# Tuning a minibinder against phosphoserine phosphatase

The target is a phosphoserine phosphatase, or possibly one domain of it. The binding site lies near the C-terminal end of the sequence, where helices, strands and loops present hydrophobic side chains next to a cluster of positive charges.

Target sequence: MTEKLKCALIYDFDGTLAEGDCPEHGLMPALGISDTKAFWREVKRFAKADDGDEILSYMGLLAAKAANKKSEELSIENLKKHGATIPLFPGVTEWFTRINAWAHEQGLDPEHYILSSGLDGMIRGTAIGHEFRDIFACKYHYSADGKTAQWPAQAINYTTKTQFLFRINKGIHNSWDNVAVNHFIEQEERAVQFRHMIYFGDGDTDIPAMKMVRYQGGFSLAVFDQKKWGNPETQNKVGKLIAEERANYVVPANYEEGSQLDVTVKGLLQLFRRKR

The binder has 71 residues and meets the site with two helices.

Starting design: SRRRERIEEAAAAIEEEEEELEKDLKKLKKQAKKYGGGDPKMQARYRQSEEIYEEIIELAQQELALVLKEL

Co-folded model of the target and the binder:
Amino acid sequence: MTEKLKCALIYDFDGTLAEGDCPEHGLMPALGISDTKAFWREVKRFAKADDGDEILSYMGLLAAKAANKKSEELSIENLKKHGATIPLFPGVTEWFTRINAWAHEQGLDPEHYILSSGLDGMIRGTAIGHEFRDIFACKYHYSADGKTAQWPAQAINYTTKTQFLFRINKGIHNSWDNVAVNHFIEQEERAVQFRHMIYFGDGDTDIPAMKMVRYQGGFSLAVFDQKKWGNPETQNKVGKLIAEERANYVVPANYEEGSQLDVTVKGLLQLFRRKR
Amino acid sequence: SRRRERIEEAAAAIEEEEEELEKDLKKLKKQAKKYGGGDPKMQARYRQSEEIYEEIIELAQQELALVLKEL
């Protein structure tokens, strides 16, 4: 009878829920990539040479290195194992259960989404991989036995993240159905209103997505690693986020109960309820 | 009367909700001091989250006033 108000909490992964860049943790060393800076320079070199996509380039280079070493480290199974070792920010493993329970008591129905340039298999292998309605991330097409990453099936780069915000808005839970995403739906008939979206990102690599959510009436939170606050580079980054107004709010990446992030999100959800 | 009791119960629920909102606002003010250091711009940015709760409290006070008019 009384339907809860649907809202979407949408997360980047690297630097937002997970500490650092996921491929550099475990996977790259296992593929014999000890100099990650050199790897990323090579990715940029390929992208420039081909006038191509950096995400496709990094996925291709990883697959090429795995094939050259006859390695199964990119297998479905081993990506999950690498994902299981990824360190998550404080409170992340408890966040989803806590915010869902709290929101339901408020008459809200939050759904959680990943929107990331990271590897789908690693994200799914983390302690929180099951918490998401959809994971929109980079993935390979695999051989029938799941051992060989044959080619990229999905690449998500900085600017194409906005496509998936429209998919969430329209209730499209896949990456392939382009007819559905282009179908006109009246604003009030959308599955999740943009004004009921909260986007979590780092404010550097998510700027188009954060701006789109903000311009469409939702909210964007830029998060930063509080352990690195003593680093001038982190303070300069946060200062730029504030000065350039790239996000509605800037908070530490701390998902524990009572943190600034926890209290801010609960406040935004209460505004959704009161202002519908 | 039964109607009066229901109105008073609704008002008490709103008042309890407002007390919880004030606790959350206090937490945000503490965190703004913790992460803002001595930099006024950083403190001001953290305090923008306080605006969320100030608006909710104002809306709750308006709702309470409407409920009490039914008495």

Each candidate adds mutations to the best design so far. All structures and outcomes come from computational prediction, not measurement.

## Arg45Met

How does Arg45Met change binding?

Result: It greatly boosts predicted binding.

On the binder's second helix, Arg45 rests against target Ile242 and Val250. Methionine keeps Val250, trades Ile242 for Phe224 and Val238, and makes a backbone hydrogen bond to target Gln260. A flexible, uncharged side chain probably suits this greasy patch better. Met45 carries forward.

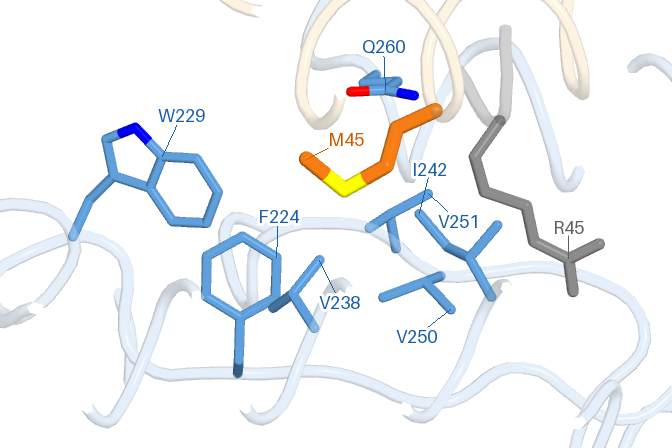
Arg45Met, with the old side chain in gray, the new in orange, and target residues including Phe224, Val238 and Val250 in blue. The close-ups each come from a single predicted structure, whose polar contacts are dashed; some don't hold up in repeat predictions, and the text doesn't count them.

## Ile56Thr

Does binding survive Ile56Thr intact?

Result: No, it is predicted to weaken sharply.

Farther along the second helix, Ile56 nestles against target Gly267, Gln270, Leu271 and Arg274. The smaller, polar threonine only grazes this surface, and binder Ile52 also loses touch with Leu271. Lost hydrophobic packing is the likely cost, and Ile56 stays.

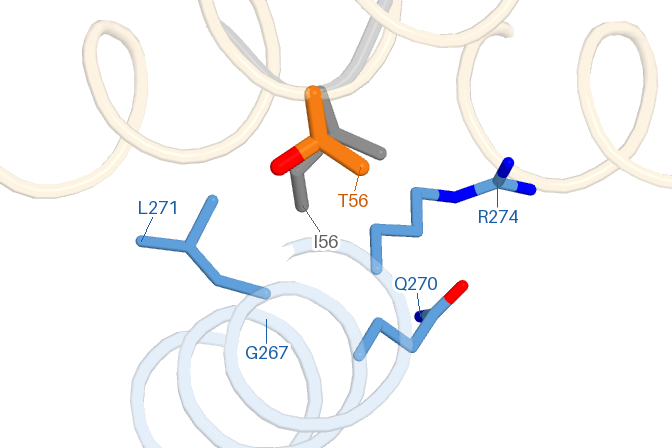
Ile56Thr beside target Gly267, Gln270, Leu271 and Arg274.

## Tyr53Trp

What is the best estimate: does Tyr53Trp strengthen, weaken or preserve binding?

Result: Weakens it greatly, by this prediction.

Tyr53, on the second helix, lies against target Val263 and Gly267 and hydrogen-bonds to their backbone. Tryptophan keeps the packing and reaches Lys266 but loses those bonds, suggesting that extra bulk cannot replace them. The mutation is dropped.

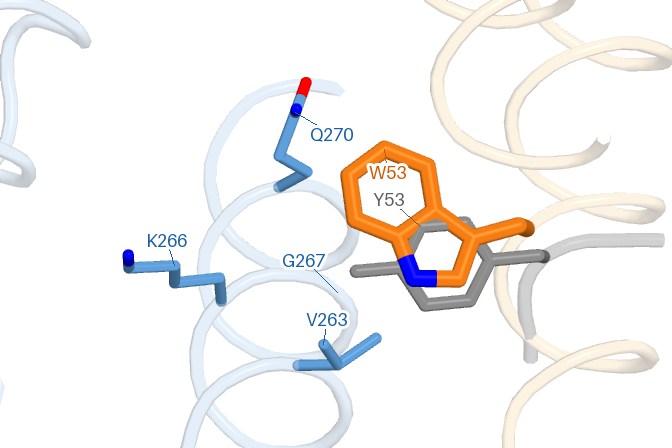
Tyr53Trp with target Val263, Lys266 and Gly267.

## Ser49Tyr

Does Ser49Tyr affect how the binder holds the target?

Result: It seems to: predicted binding falls steeply.

Ser49, on the second helix, hydrogen-bonds to target Gln260 and Thr264. With tyrosine, the binder cannot be placed reliably, so there are no new contacts to read. The ring may simply be too large. Serine stays.

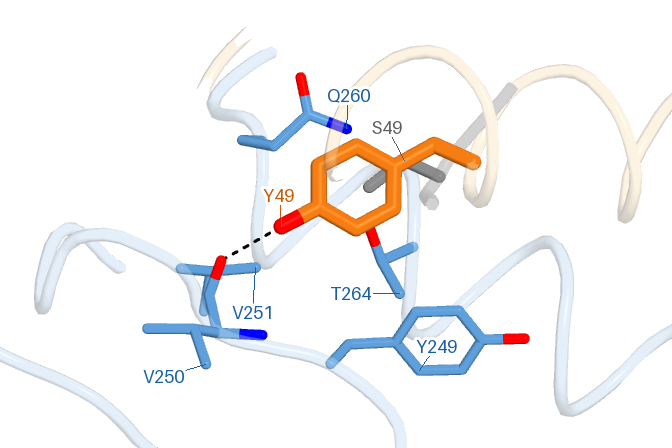
Ser49Tyr near target Tyr249, Gln260 and Thr264.

## Ala60Pro

Should we worry that Ala60Pro might wreck binding?

Result: Yes, binding is predicted to worsen greatly.

Binder Ala60 only brushes target Arg274, and proline makes no lasting contact. Binder residues 41, 45 and 52 also lose some packing. Proline lacks the backbone NH that helices rely on, so it may distort the second helix. It is not kept.

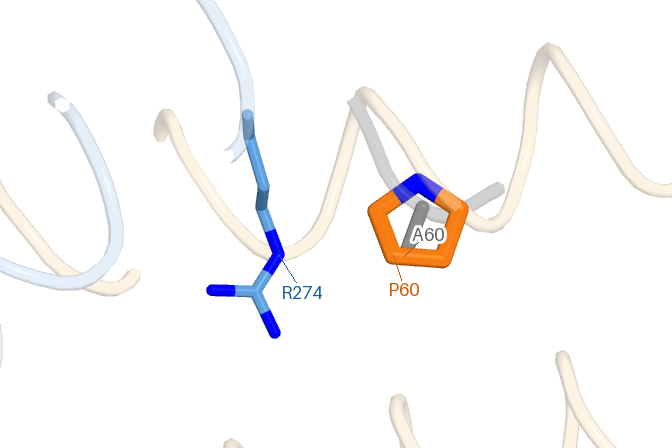
Ala60Pro beside target Arg274.

## Glu17Arg/Leu28Phe/Asp39Glu

Briefly, what does Glu17Arg/Leu28Phe/Asp39Glu do to binding?

Result: It severely erodes predicted binding.

On the first helix, Glu17 forms a salt bridge with target Arg274, whereas arginine sets two positive charges side by side. Phe28 adds target Gln260 to leucine's Val263 contact, and Glu39, in the binder's loop, turns a faint touch on target Trp229 into a hydrogen bond. Repulsion is a plausible culprit, though this candidate does not isolate it. All three are dropped.

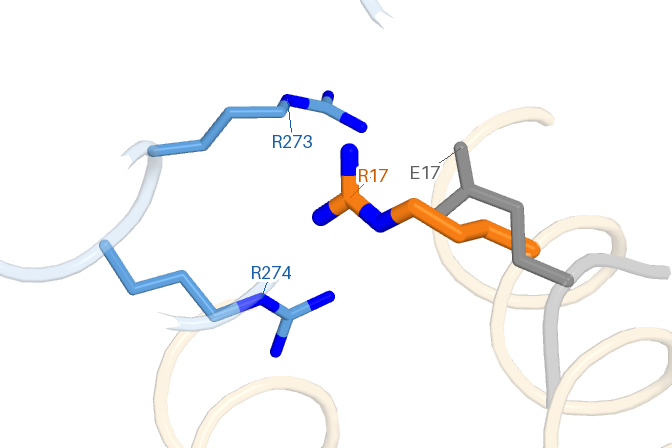
Glu17Arg with target Arg273 and Arg274.

## Glu18Ile/Met45Gln/Ala60Ile

Is Glu18Ile/Met45Gln/Ala60Ile likely to strengthen, weaken or preserve binding?

Result: Weaken it, by the computed estimate.

Binder position 18 has no stable target contact either way, while Ile60 gains packing against target Arg274. Gln45 keeps the backbone bond to Gln260 but exchanges Phe224 and Val238 for Ile242, much like the original arginine. That fits a hydrophobic preference at 45, although the other mutations may contribute. None is kept.

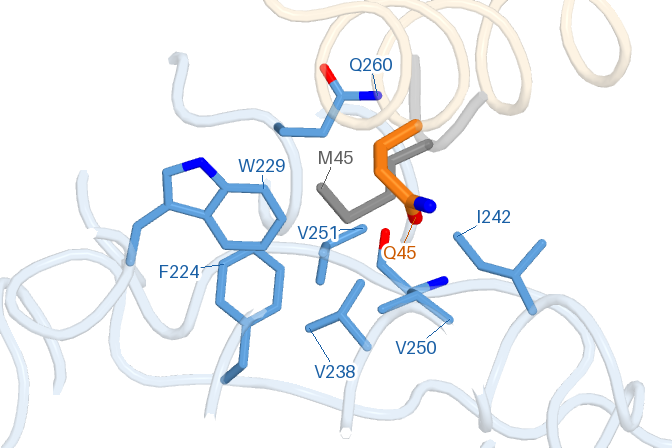
Met45Gln among target Phe224, Val238, Ile242 and Val250.

## Tyr53Phe

Does binding come through Tyr53Phe unharmed?

Result: No, modelled binding is much weaker.

Phenylalanine still lies against target Val263 and Gly267, but it has no hydroxyl to bond with their backbone. Since that group is the only chemical difference, its hydrogen bonds appear to matter a great deal. Tyrosine stays.

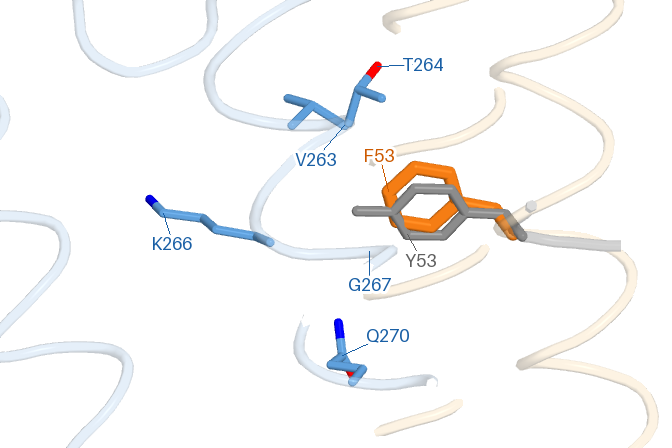
Tyr53Phe against target Val263, Thr264 and Gly267.

## Tyr53Asn

Does Tyr53Asn make a difference to binding?

Result: It seems to: predicted binding weakens.

Asparagine is polar but short, and it hardly reaches target Val263 and Gly267, losing both packing and hydrogen bonds. The first helix gains some contacts, but it is unclear why this costs less than phenylalanine does. Tyr53 is retained.

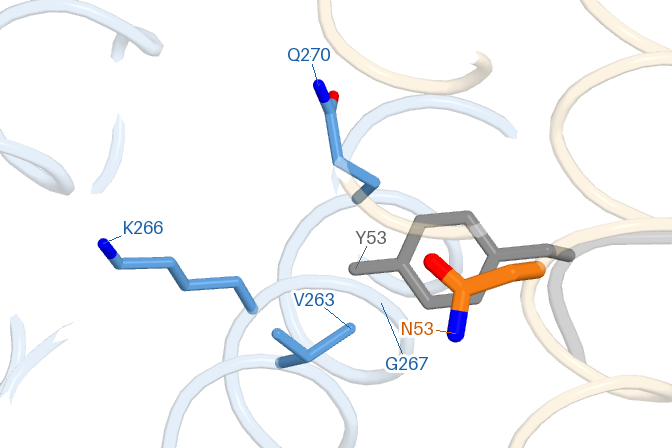
Tyr53Asn near target Val263 and Gly267.

## Glu17Tyr

Is there reason to fear that Glu17Tyr harms binding?

Result: Yes, binding is expected to worsen.

Tyrosine leans on target Arg274 and hydrogen-bonds to Gln270, but the salt bridge is gone, and binder Ile56 and Leu59 lose some packing. A negative charge seems the better partner for this basic patch, so Glu17 stays.

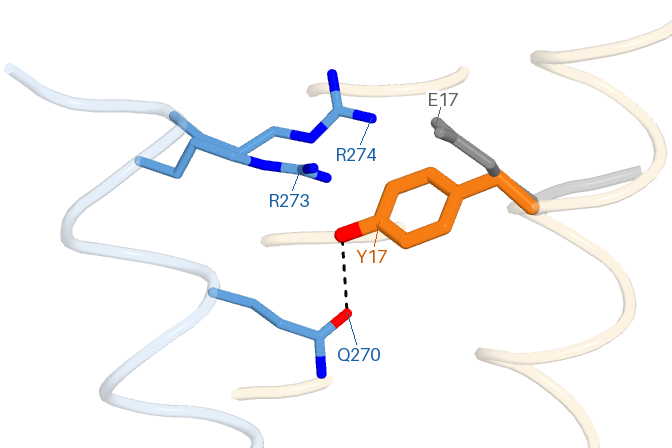
Glu17Tyr with target Gln270, Arg273 and Arg274.

## Ile52Leu

In short, how does Ile52Leu change binding?

Result: It boosts predicted binding.

At this second-helix position, both isomers touch target Tyr249, Gly267 and Leu268, but leucine reaches Thr264 in place of Leu271. Elsewhere, binder Asp39 gains a hydrogen bond to target Trp229, while Glu55 and Ile56 lose contact with Leu271. Moving the side chain's branch point may improve the fit, and leucine generally favors helices. Leu52 carries forward.

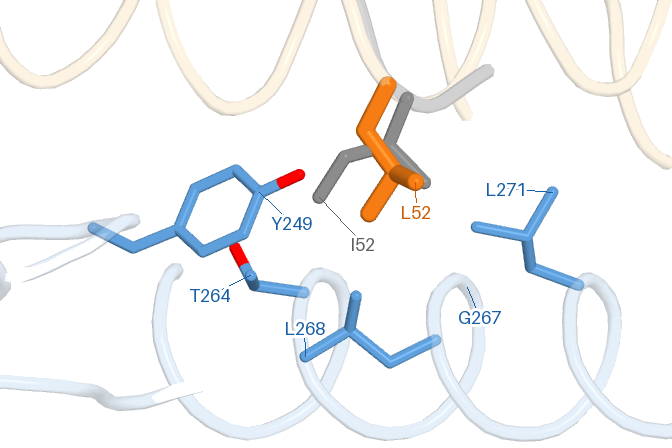
Ile52Leu among target Tyr249, Thr264, Leu268 and Leu271.

## Ser49Met/Ile56Lys/Leu59Met

Does binding hold up under Ser49Met/Ile56Lys/Leu59Met?

Result: No, it is predicted to weaken drastically.

Beforehand, binder Ser49 bonds to target Gln260 and Thr264, Ile56 touches Gly267 and Arg274, and Leu59 touches Lys275. Afterward, no trustworthy bound arrangement emerges. Crowding at 49 would echo Ser49Tyr, and Lys56 could be repelled by the basic patch, but the effects cannot be separated. The set is discarded.

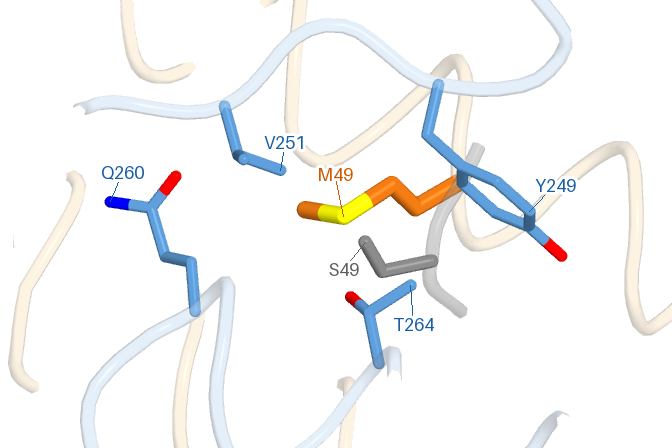
Ser49Met near target Tyr249, Gln260 and Thr264.

## Gln31Met/Lys41Leu/Ile56Val

At a best guess, does Gln31Met/Lys41Leu/Ile56Val strengthen, weaken or preserve binding?

Result: Strengthens it, by this prediction.

On the first helix, Met31 gives up glutamine's hydrogen bond to the target Gly258 backbone and lies along Ser259 and Gln260. On the second, Leu41 meets target Trp229, Gln235 and Gly239 as lysine did, without the charge. Val56 shifts from target Gly267 and Arg274 to Gln270 and Leu271, and binder residues 52 and 55 regain Leu271. Better nonpolar packing may explain the gain, though no single mutation can claim it. All three carry forward.

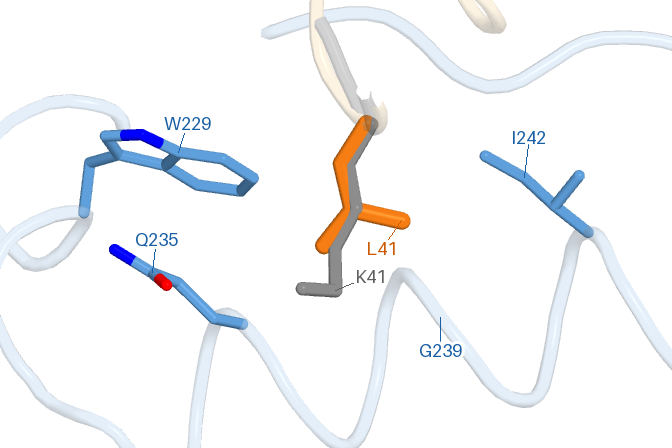
Lys41Leu beside target Trp229, Gln235 and Gly239.

## Met42Lys

Does Met42Lys affect binding?

Result: It doesn't appear to: predicted binding is about the same.

Early in the second helix, either side chain rests on target Trp229, so lysine's carbon chain can probably stand in for methionine. With no clear gain, Met42 stays.

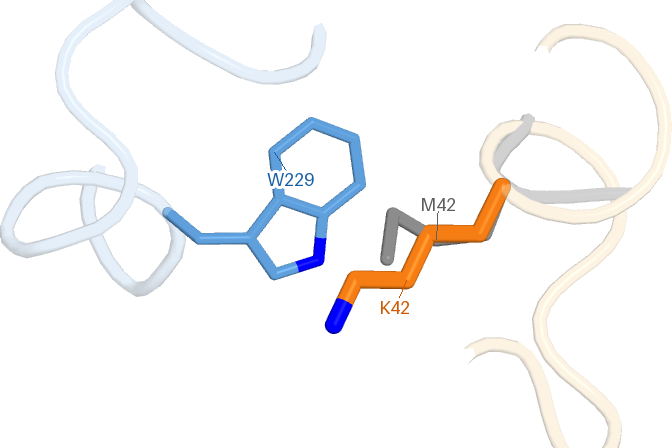
Met42Lys against target Trp229.

## The final design

The best design overall is Gln31Met/Lys41Leu/Arg45Met/Ile52Leu/Ile56Val. Its interface is confidently modelled, and it is predicted to bind far better than the starting design.

Final sequence: SRRRERIEEAAAAIEEEEEELEKDLKKLKKMAKKYGGGDPLMQAMYRQSEELYEEVIELAQQELALVLKEL

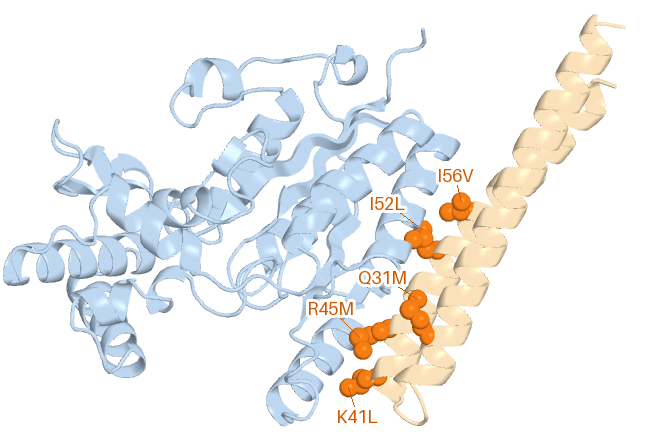
The final complex, with the target in pale blue, the binder in pale orange and the mutated side chains as orange spheres.

## What this target wants

The predictions favor an interface carried mainly by the binder's second helix, with methionine at 45 against target Phe224, Val238 and Val250, and leucine at 52 against Tyr249, Thr264 and Leu268. Position 56 appears to need a nonpolar side chain. Valine serves there alongside Met31 and Leu41, though these are supported only as a group. Position 42 accepts methionine or lysine.

They also favor three polar features on the binder: a small serine at 49 bonding to target Gln260 and Thr264, a tyrosine at 53 whose hydroxyl reaches the target backbone, and a glutamate at 17 facing target Arg273 and Arg274.

By the same predictions, avoid bulk at 49, replacing Tyr53, polar side chains at 45 or 56, losing the negative charge at 17, and proline within the second helix.